User: This site poses a two-sided chemical problem. An oily strip of helix, edged with polar side chains, sits beside a loop carrying an acid, so a binder needs both greasy surface and well-placed polar groups.
The target, a DUF3081 domain-containing protein from Alteromonadales: MKNQLDVSGLLAAFNKISQYGQRTESGYKLDGIEASSDFDGYTVYLSDGVSQLTVFFHNKYQLDTPDNAASERLLNKLTYIQTHEY
The starting nanobody: QVQLVESGGGLVQAGGSLRLSCAASGRTFSILGMAWFRQAPGKEREFVAAVTRGGRAAYADSVKGRFTISRDNAKNTVFLQMNSLKPEDTAVYYCAAGFVFLDDIREEYLFYWGQGTQVTVSS

Predicted starting complex, target first:
């Protein structure tokens, strides 16, 4: 079940977290997801504390997760955040 | 919550200059890339210039060498300096904000758009 969300959807989720979430030392947090980025904004990180998505500027991403269930939890939460009206 | 307001448009003779400003409100200006697009009557909206969050810039071929994009994070503002203007530059100019990847500028990564400012270049 890799790559169910496209880069556009992941960036939209990041945008919502940055807009509505609480500022943290490394970025923003909303609904259990922490969002942060590198200095120029070309690498974006999204994590639920168990799994991490890293979005790269070449329209691709990498998911670091201990198992499929963990990956599904992160992806489902990101889909929820992307579509939810806050 | 992020709002973008363009200003500085107007009527100018060919060969002249204009400086457009885009003022951003909201909490996240410093983490956004910024871009200018333009749309002439009856034409599709086209890319003009973009600047990354860190200040690197790219330009459409039709404006390279004549236009300069810049940003001032302290003022939450992006600028487009337009020199050597031509009648073909006549359009509504839109400021946009989101994620800017200079080798692949995509409107779908730009989540906020201004209402536009008219630039008219007379011959």
């Amino acid at each position: 079940m890799k790559n169910q969300l496209d880069v556009s959807g992941l960036l939209a989720a990041f945008n919502k977290i940055s807009q509505y979430g609480q500022r943290t030392e490394s970025g923003y947090k909303l609904d259990g997801i922490e969002a942060s980025s590198d200095f120029d904004g070309y690498t974006v990180y999204l994590s639920d504390g168990v799994s991490q998505l890293t979005v790269f500027f070449h329209n691709k991403y990498q998911l670091d997760t201990p198992d499929n269930a963990a990956s599904e939890r992160l992806l489902n939460k990101l889909t929820y955040i992307q579509t939810h009206e806050y | 919550q992020v709002q973008l307001v363009e200003s500085g448009g107007g009527l100018v003779q060919a060969g002249g200059s204009l400086r457009l400003s885009c003022a951003a409100s909201g909490r996240t200006f410093s983490i956004l890339g910024m871009a200018w697009f333009r749309q002439a009557p009856g034409k599709e909206r086209e890319f003009v210039a973009a600047v990354t969050r860190g200040g690197r810039a790219a330009y459409a071929d039709s404006v390279k060498g004549r236009f300069t994009i810049s940003r001032d994070n302290a003022k939450n503002t992006v600028f487009l300096q337009m020199n050597s203007l031509k009648p073909e530059d006549t359009a509504v100019y839109y400021c946009a904000a989101g994620f800017v990847f200079l080798d692949d500028i995509r409107e779908e990564y730009l989540f906020y758009w201004g209402q536009g400012t008219q630039v008219t270049v007379s011959s």
How does the starting design meet that problem?

Advisor: In the model, its CDR3 covers the target helix with Phe99, Phe101, Tyr109, Phe111 and Tyr112, around target Leu11. CDR1 adds Arg27 near target Gln19, and CDR2 brings Arg53 and Arg56 to the loop around target Asp40. Numbers simply run along each chain. Structures and outcomes here are all computed, not measured, and the predictions may be mistaken.

User: Step 1 makes two CDR3 changes, Phe101 to Gly and Phe111 to Ile. Is this a gain-of-binding variant?

Advisor: No, it is predicted to lose binding, by a wide margin, so the starting design remains the baseline. Phe101 packs on target Leu11, Tyr42 and Phe57, and Phe111 on Leu11, Ala12 and Asn15. The model finds no reliable pose for the variant, so its new contacts are unknown. Losing two aromatic rings from an oily surface is a likely reason.

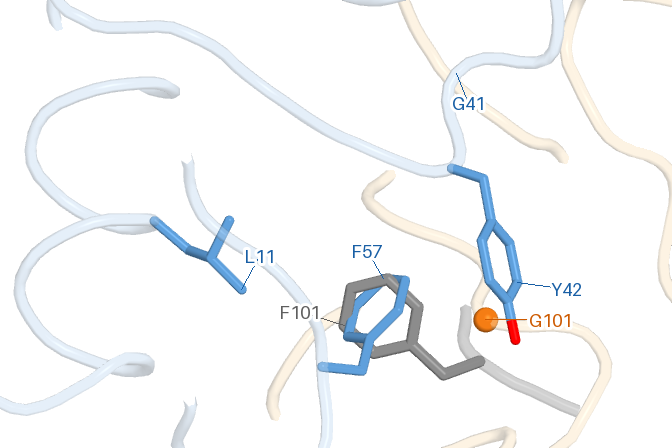
Phe101 to Gly beside target residues Leu11, Gly41, Tyr42 and Phe57, with the old side chain gray, the new one orange and the target blue. The close-ups each come from a single predicted structure, whose polar contacts are dashed; only those that persist from model to model count as bonds in the text.

User: Step 2 changes Arg53 to His in CDR2 and Tyr109 to Lys in CDR3. What is the predicted effect on complex formation?

Advisor: Complex formation is predicted to be strongly disfavoured, and the baseline stays. Arg53's side chain hydrogen-bonds to target Ser37 and to the backbone of Asp38 and Phe39. Tyr109 packs on Val7, Ser8 and Leu11 and hydrogen-bonds to Asn59. The variant's placement is too uncertain to read. Lysine probably cannot replace tyrosine's mix of ring and hydroxyl.

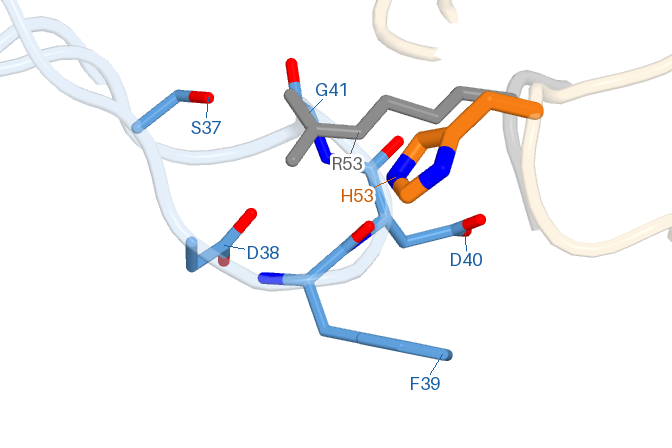
Arg53 to His, laid onto the earlier design's pose, near target Ser37, Asp38, Phe39, Asp40 and Gly41.

User: Step 3 pairs Phe101 to Ala with Tyr112 to Phe, both in CDR3. Tighter or looser than the baseline?

Advisor: Much looser, by prediction, and the baseline is unchanged. Alanine takes away the ring that packs on target Leu11, Tyr42 and Phe57. Phenylalanine at 112 keeps a ring but has no hydroxyl, whereas Tyr112 hydrogen-bonds to Asn15 and Gln19. Those two losses plausibly explain the result, though no trustworthy pose shows what replaces them.

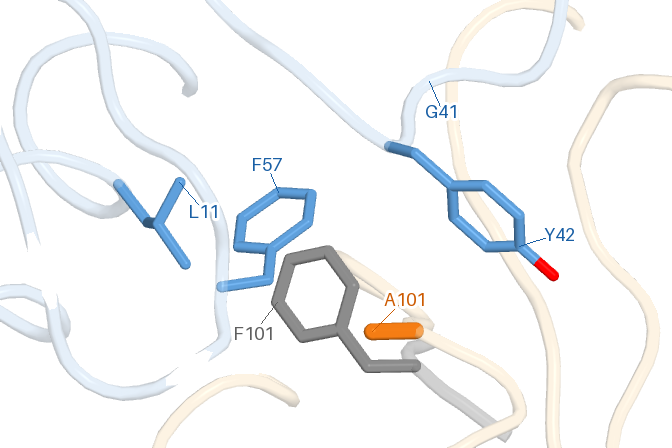
Phe101 to Ala, with target Leu11, Gly41, Tyr42 and Phe57.

User: Step 4 puts valine at two CDR3 positions: Phe101 to Val and Phe111 to Val. What is the binding consequence?

Advisor: Greatly reduced binding is predicted, so nothing carries forward. Valine is oily but smaller than phenylalanine and has no ring. It probably covers less of target Leu11 and its neighbours at both positions, although the model again cannot settle the pose.

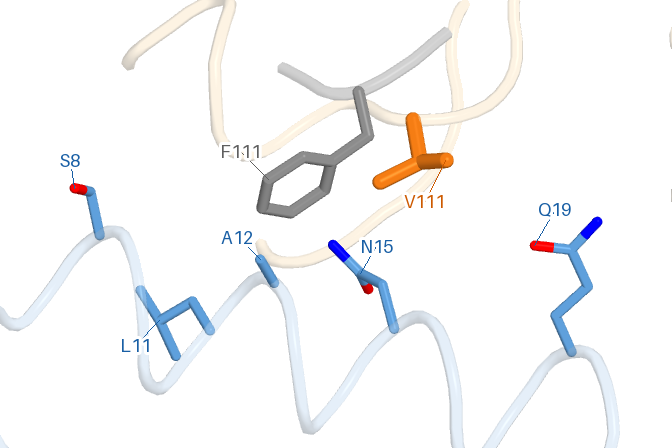
Phe111 to Val, with target Ser8, Leu11, Ala12, Asn15 and Gln19.

User: Step 5 changes Arg27 to Thr in CDR1 and Tyr109 to Met in CDR3. How does it fare?

Advisor: Far worse than the baseline, which stands, according to the prediction. Arg27's side chain hydrogen-bonds to the backbone of target Gln19 and Gly21 and packs on Gln19 and Tyr28. Threonine is shorter and uncharged, and methionine lacks Tyr109's ring and hydroxyl. Either loss could matter; with no dependable pose, the two can't be separated.

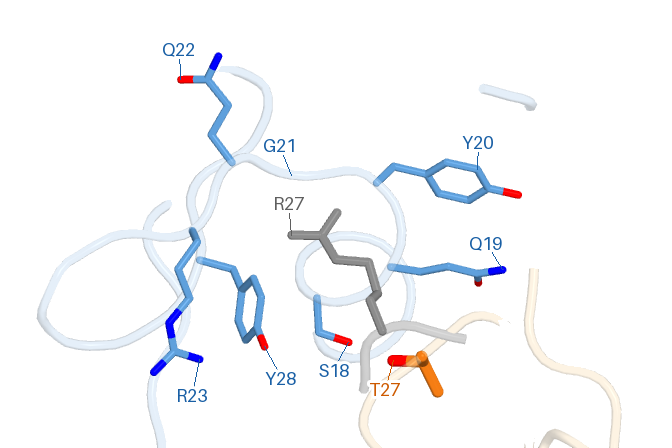
Arg27 to Thr, laid onto the earlier design's pose, near target Ser18, Gln19, Tyr20, Gly21, Gln22, Arg23 and Tyr28.

User: Step 6 changes Leu32 to Ile in CDR1 and Tyr112 to Trp in CDR3. Does it gain binding?

Advisor: Yes, a gain is predicted, and this design becomes the baseline. Leu32 had no steady target contact, while Ile32 packs on Asp40 and Gly41. Trp112 keeps a hydrogen bond to Asn15, gives up the one to Gln19, and packs on Gln19 instead. Nearby, Phe29 now meets target Arg23 and Tyr28, while Thr52 loses its hydrogen bond to Asp40. Tryptophan's broad ring may help, but the pair was tested together.

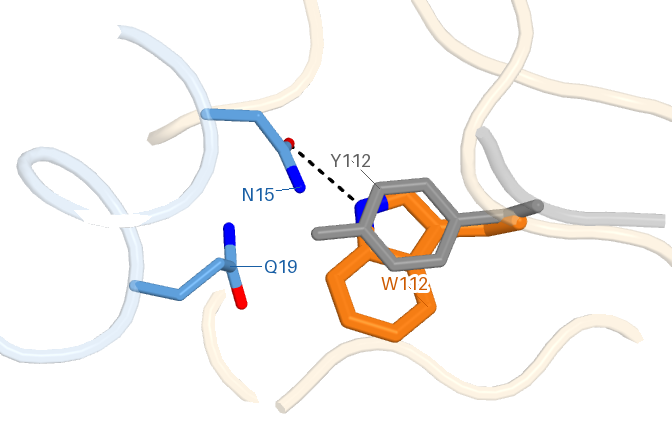
Tyr112 to Trp, with target Asn15 and Gln19.

User: Step 7, on that new baseline, changes Phe29 to Gly in CDR1 and Phe111 to Tyr in CDR3. What happens to complex formation?

Advisor: It is predicted to be favoured, and both changes carry forward. Gly29 gives up the packing on target Arg23 and nearly all contact with Tyr28. Tyr111 still packs on Ala12 and Asn15, and its side chain now hydrogen-bonds to the backbone of Leu11 and Ala12. That added hydroxyl probably outweighs what glycine surrenders.

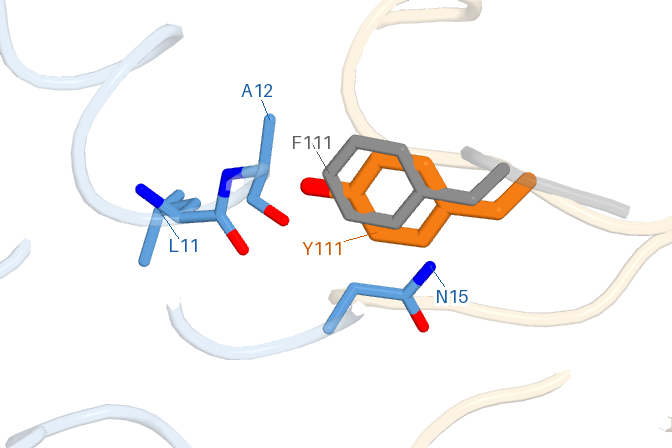
Phe111 to Tyr, with target Leu11, Ala12 and Asn15.

User: Step 8 makes two CDR1 changes, Arg27 to Leu and Gly29 to Thr. Tighter or looser?

Advisor: Far looser, the model predicts, so step 7 remains the baseline. Arg27 had been hydrogen-bonding to the backbone of target Ser18, Gln19 and Gly21; Leu27 just grazes Asn15, and Thr29 makes no steady contact. The whole pose shifts. Arg53 regains its hydrogen bond to Ser37, but Gln1 and Ser30 lose theirs to Gln19. Leucine's inability to hydrogen-bond through its side chain is a likely factor.

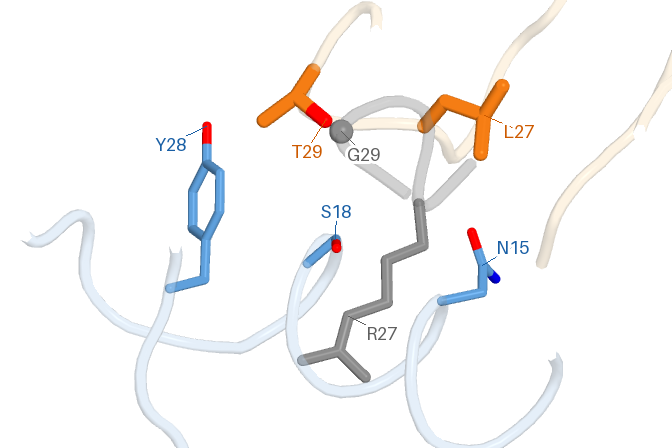
Arg27 to Leu and Gly29 to Thr, with the old binder laid onto the new pose, near target Asn15, Ser18 and Tyr28.

User: Step 9 changes Phe99 to Leu and Tyr111 to Lys in CDR3. What is the consequence for binding?

Advisor: Sharply reduced binding is predicted, and the baseline holds. Phe99 packs on target Leu11, Phe14, Gly41 and Val44, an oily pocket where leucine offers no ring. Lysine replaces Tyr111's ring with a flexible charged chain, probably a poor trade beside Leu11 and Ala12. No firm pose is available to divide the blame.

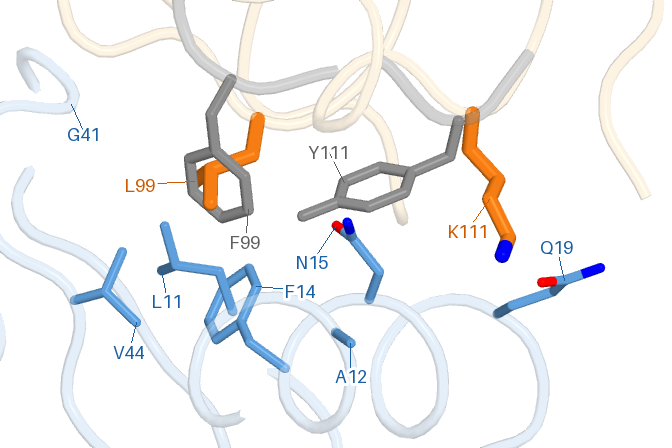
Phe99 to Leu and Tyr111 to Lys, with target Leu11, Ala12, Phe14, Asn15, Gln19, Gly41 and Val44.

User: Step 10 changes Gly29 to Tyr in CDR1 and Asp103 to Ser in CDR3. How does it compare?

Advisor: Much worse, by prediction, so neither change is kept. The contacts don't fully explain this. Tyr29 gains packing on target Phe14, Ser18, Gly27 and Tyr28, plus a hydrogen bond to the backbone of Ser26. Against that, Ser103 loses Asp103's hydrogen bond to His58, Ile32 leaves Asp40, and Phe101 leaves Tyr42. More contact at one spot evidently need not mean a better predicted complex.

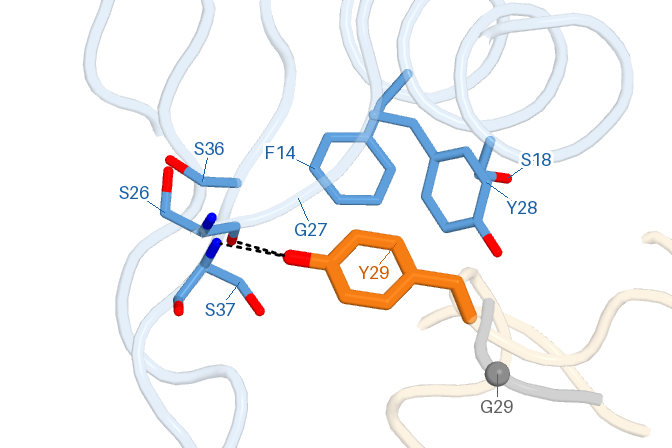
Gly29 to Tyr, with the old binder laid onto the new pose, near target Phe14, Ser18, Ser26, Gly27, Tyr28, Ser36 and Ser37.

User: Step 11 changes Arg27 to Asp in CDR1 and Thr52 to Val in CDR2. Is binding gained?

Advisor: No, a large loss is predicted, and the baseline stays put. Asp27 only brushes target Ser18, Gln19, Arg23 and Tyr28, without arginine's hydrogen bonds. Val52 packs on Asp40 just as Thr52 did. The visible damage is therefore at 27, where a short acid probably can't do arginine's work, though valine's share is untested.

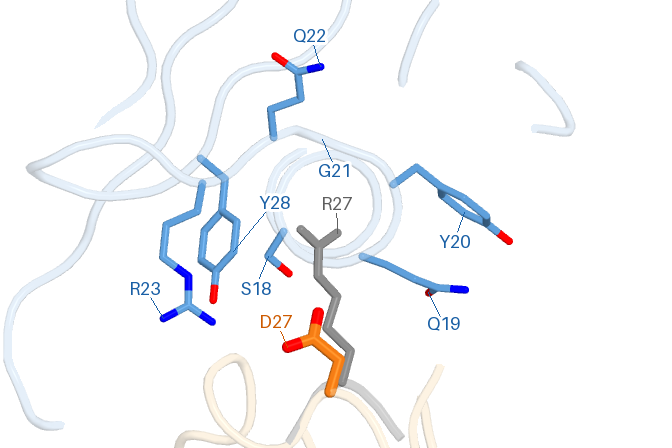
Arg27 to Asp, with target Ser18, Gln19, Tyr20, Gly21, Gln22, Arg23 and Tyr28.

User: Step 12 changes Ile32 to Pro in CDR1 and Asp103 to Asn in CDR3. What is predicted for the complex?

Advisor: It is predicted to be strongly disfavoured, leaving the baseline as it was. Pro32 hardly meets target Asp40 and Gly41, where Ile32 packed. Asn103 loses the hydrogen bond to His58. Thr52 and Arg53 gain hydrogen bonds to Asp40 and Ser37, but Arg53's backbone bond to Asp40 and Tyr111's bond to the Leu11 backbone disappear. The losses probably outweigh the gains.

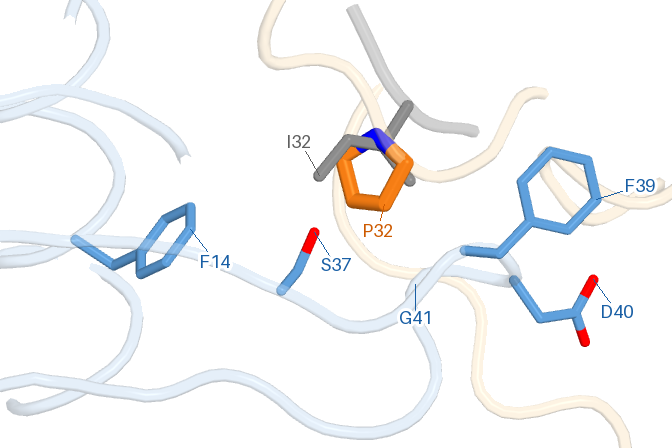
Ile32 to Pro, with target Phe14, Ser37, Phe39, Asp40 and Gly41.

User: Step 13 changes Arg53 to Phe in CDR2 and Tyr111 to His in CDR3. Tighter or looser?

Advisor: Looser by a wide margin, in the model's estimate, so the baseline survives. Arg53's side chain hydrogen-bonds to the backbone of target Phe39, which phenylalanine's cannot do. Histidine is smaller than Tyr111 and lacks its hydroxyl. Both losses are plausible causes, but the variant's pose is unresolved.

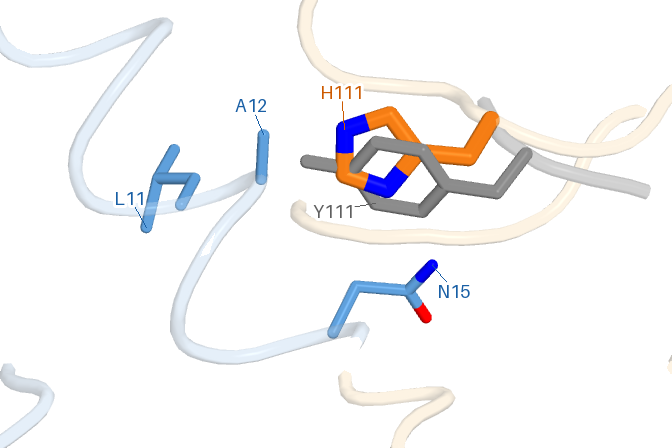
Tyr111 to His, with target Leu11, Ala12 and Asn15.

User: Step 14 introduces two glutamates: Gly54 to Glu in CDR2 and Asp103 to Glu in CDR3. What is the effect on binding?

Advisor: Enhanced binding is predicted, and this becomes the baseline. Glu103 trades the hydrogen bond to target His58 for one to Tyr42, and packs on Tyr42 and Phe57. Its longer chain probably helps. Glu54 packs on Phe39 and Asp40 while its backbone keeps the bond to Asp40, yet its negative charge sits near that acid. Whether Glu54 itself helps is unclear.

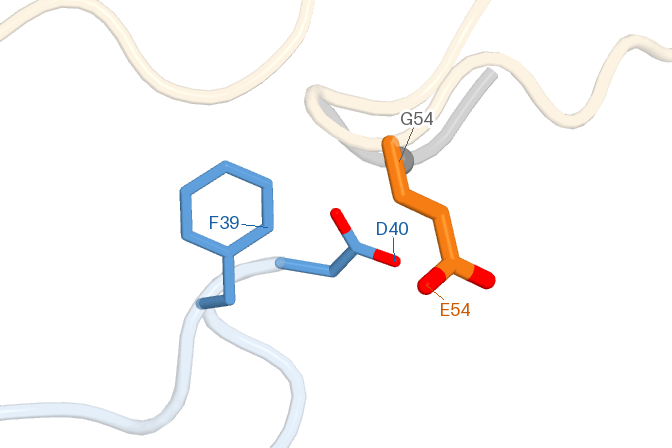
Gly54 to Glu, with target Phe39 and Asp40.

User: Step 15, on that baseline, changes Phe101 to Tyr and Tyr111 to Ile in CDR3. How does it fare?

Advisor: Worse, according to the prediction, though not drastically, and the baseline is retained. Tyr101 gains a hydrogen bond to the backbone of target Gly41 but loses Leu11. Ile111 packs only on Asn15, without Tyr111's hydrogen bonds to the backbone of Leu11 and Ala12, and Trp112 also leaves Asn15. The lost hydroxyl at 111 is a likely contributor.

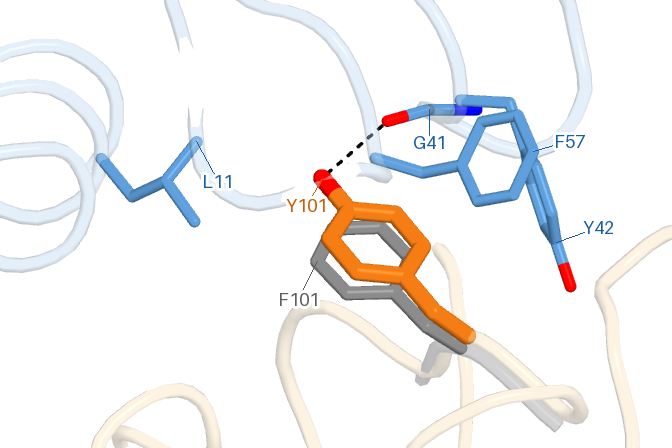
Phe101 to Tyr, with target Leu11, Gly41, Tyr42 and Phe57.

User: Step 16 changes Thr52 to Ser in CDR2 and Glu103 to Leu in CDR3. A gain of binding?

Advisor: No, a heavy loss is predicted, and the baseline is kept. Leucine cannot make Glu103's side-chain hydrogen bond to target Tyr42, a plausible cause. Serine is a milder change from Thr52, which packs on Asp40, but without a clear pose its part is unknown.

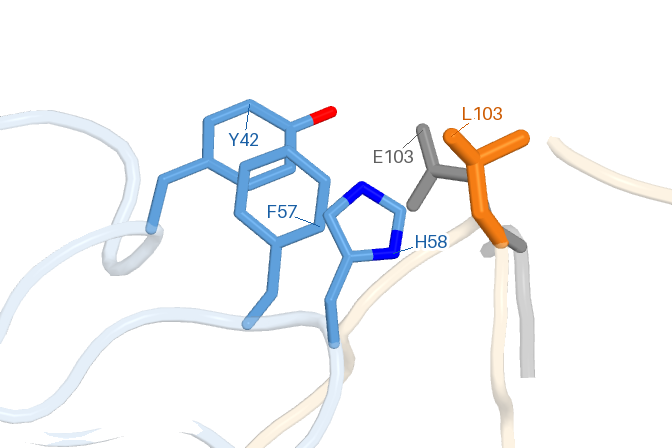
Glu103 to Leu, with target Tyr42, Phe57 and His58.

User: Step 17 changes Arg27 to Ile in CDR1 and Glu103 to Trp in CDR3. What is the predicted outcome for the complex?

Advisor: Complex formation is predicted to be strongly disfavoured, so the baseline from step 14 stands. Isoleucine cannot supply Arg27's hydrogen bonds to the backbone of target Ser18, Gln19 and Gly21, and tryptophan removes Glu103's charge. Either could be responsible, and the model offers no secure pose to decide.

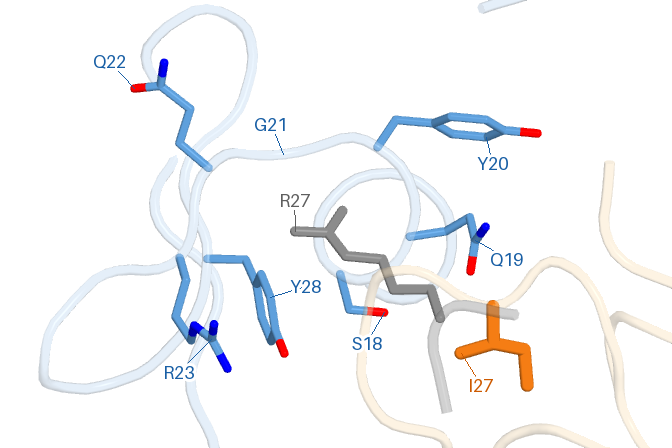
Arg27 to Ile, with target Ser18, Gln19, Tyr20, Gly21, Gln22, Arg23 and Tyr28.

User: Which design is best overall?

Advisor: The step 14 design, predicted to bind far better than the start. It carries Phe29 to Gly, Leu32 to Ile, Gly54 to Glu, Asp103 to Glu, Phe111 to Tyr and Tyr112 to Trp.
The final sequence: QVQLVESGGGLVQAGGSLRLSCAASGRTGSIIGMAWFRQAPGKEREFVAAVTREGRAAYADSVKGRFTISRDNAKNTVFLQMNSLKPEDTAVYYCAAGFVFLEDIREEYLYWWGQGTQVTVSS

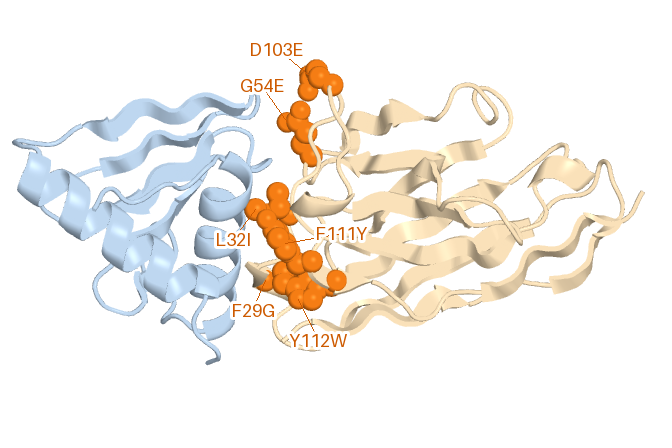
The whole final complex, with the target pale blue, the binder pale orange and the side chains that differ from the start as orange spheres.

User: What, then, does this target want from a binder?

Advisor: The predictions favor aromatic side chains from CDR3 on the oily helix: Phe at 99 and 101, Tyr at 109 and 111, and Trp at 112. At 111, the hydroxyl seems valuable alongside the ring. Smaller, ringless or charged replacements are best avoided there.

They also favor Arg27, whose side chain reaches the backbone around target Gln19; Thr, Leu, Asp and Ile all came with large predicted losses. Arg53 looks similarly important at the loop near Phe39 and Asp40, with His and Phe both faring badly. Arg56, never changed, forms a salt bridge with Asp40 and seems sensible to keep.

At 103, Glu is favored over the alternatives tried, and Ile suits 32 better than Pro. Gly at 29 is tolerated, while Thr and Tyr there came with losses. Glu54 remains doubtful because of its charge near Asp40. Every step joined two changes, so each of these lessons is a lead to test singly, not a settled rule.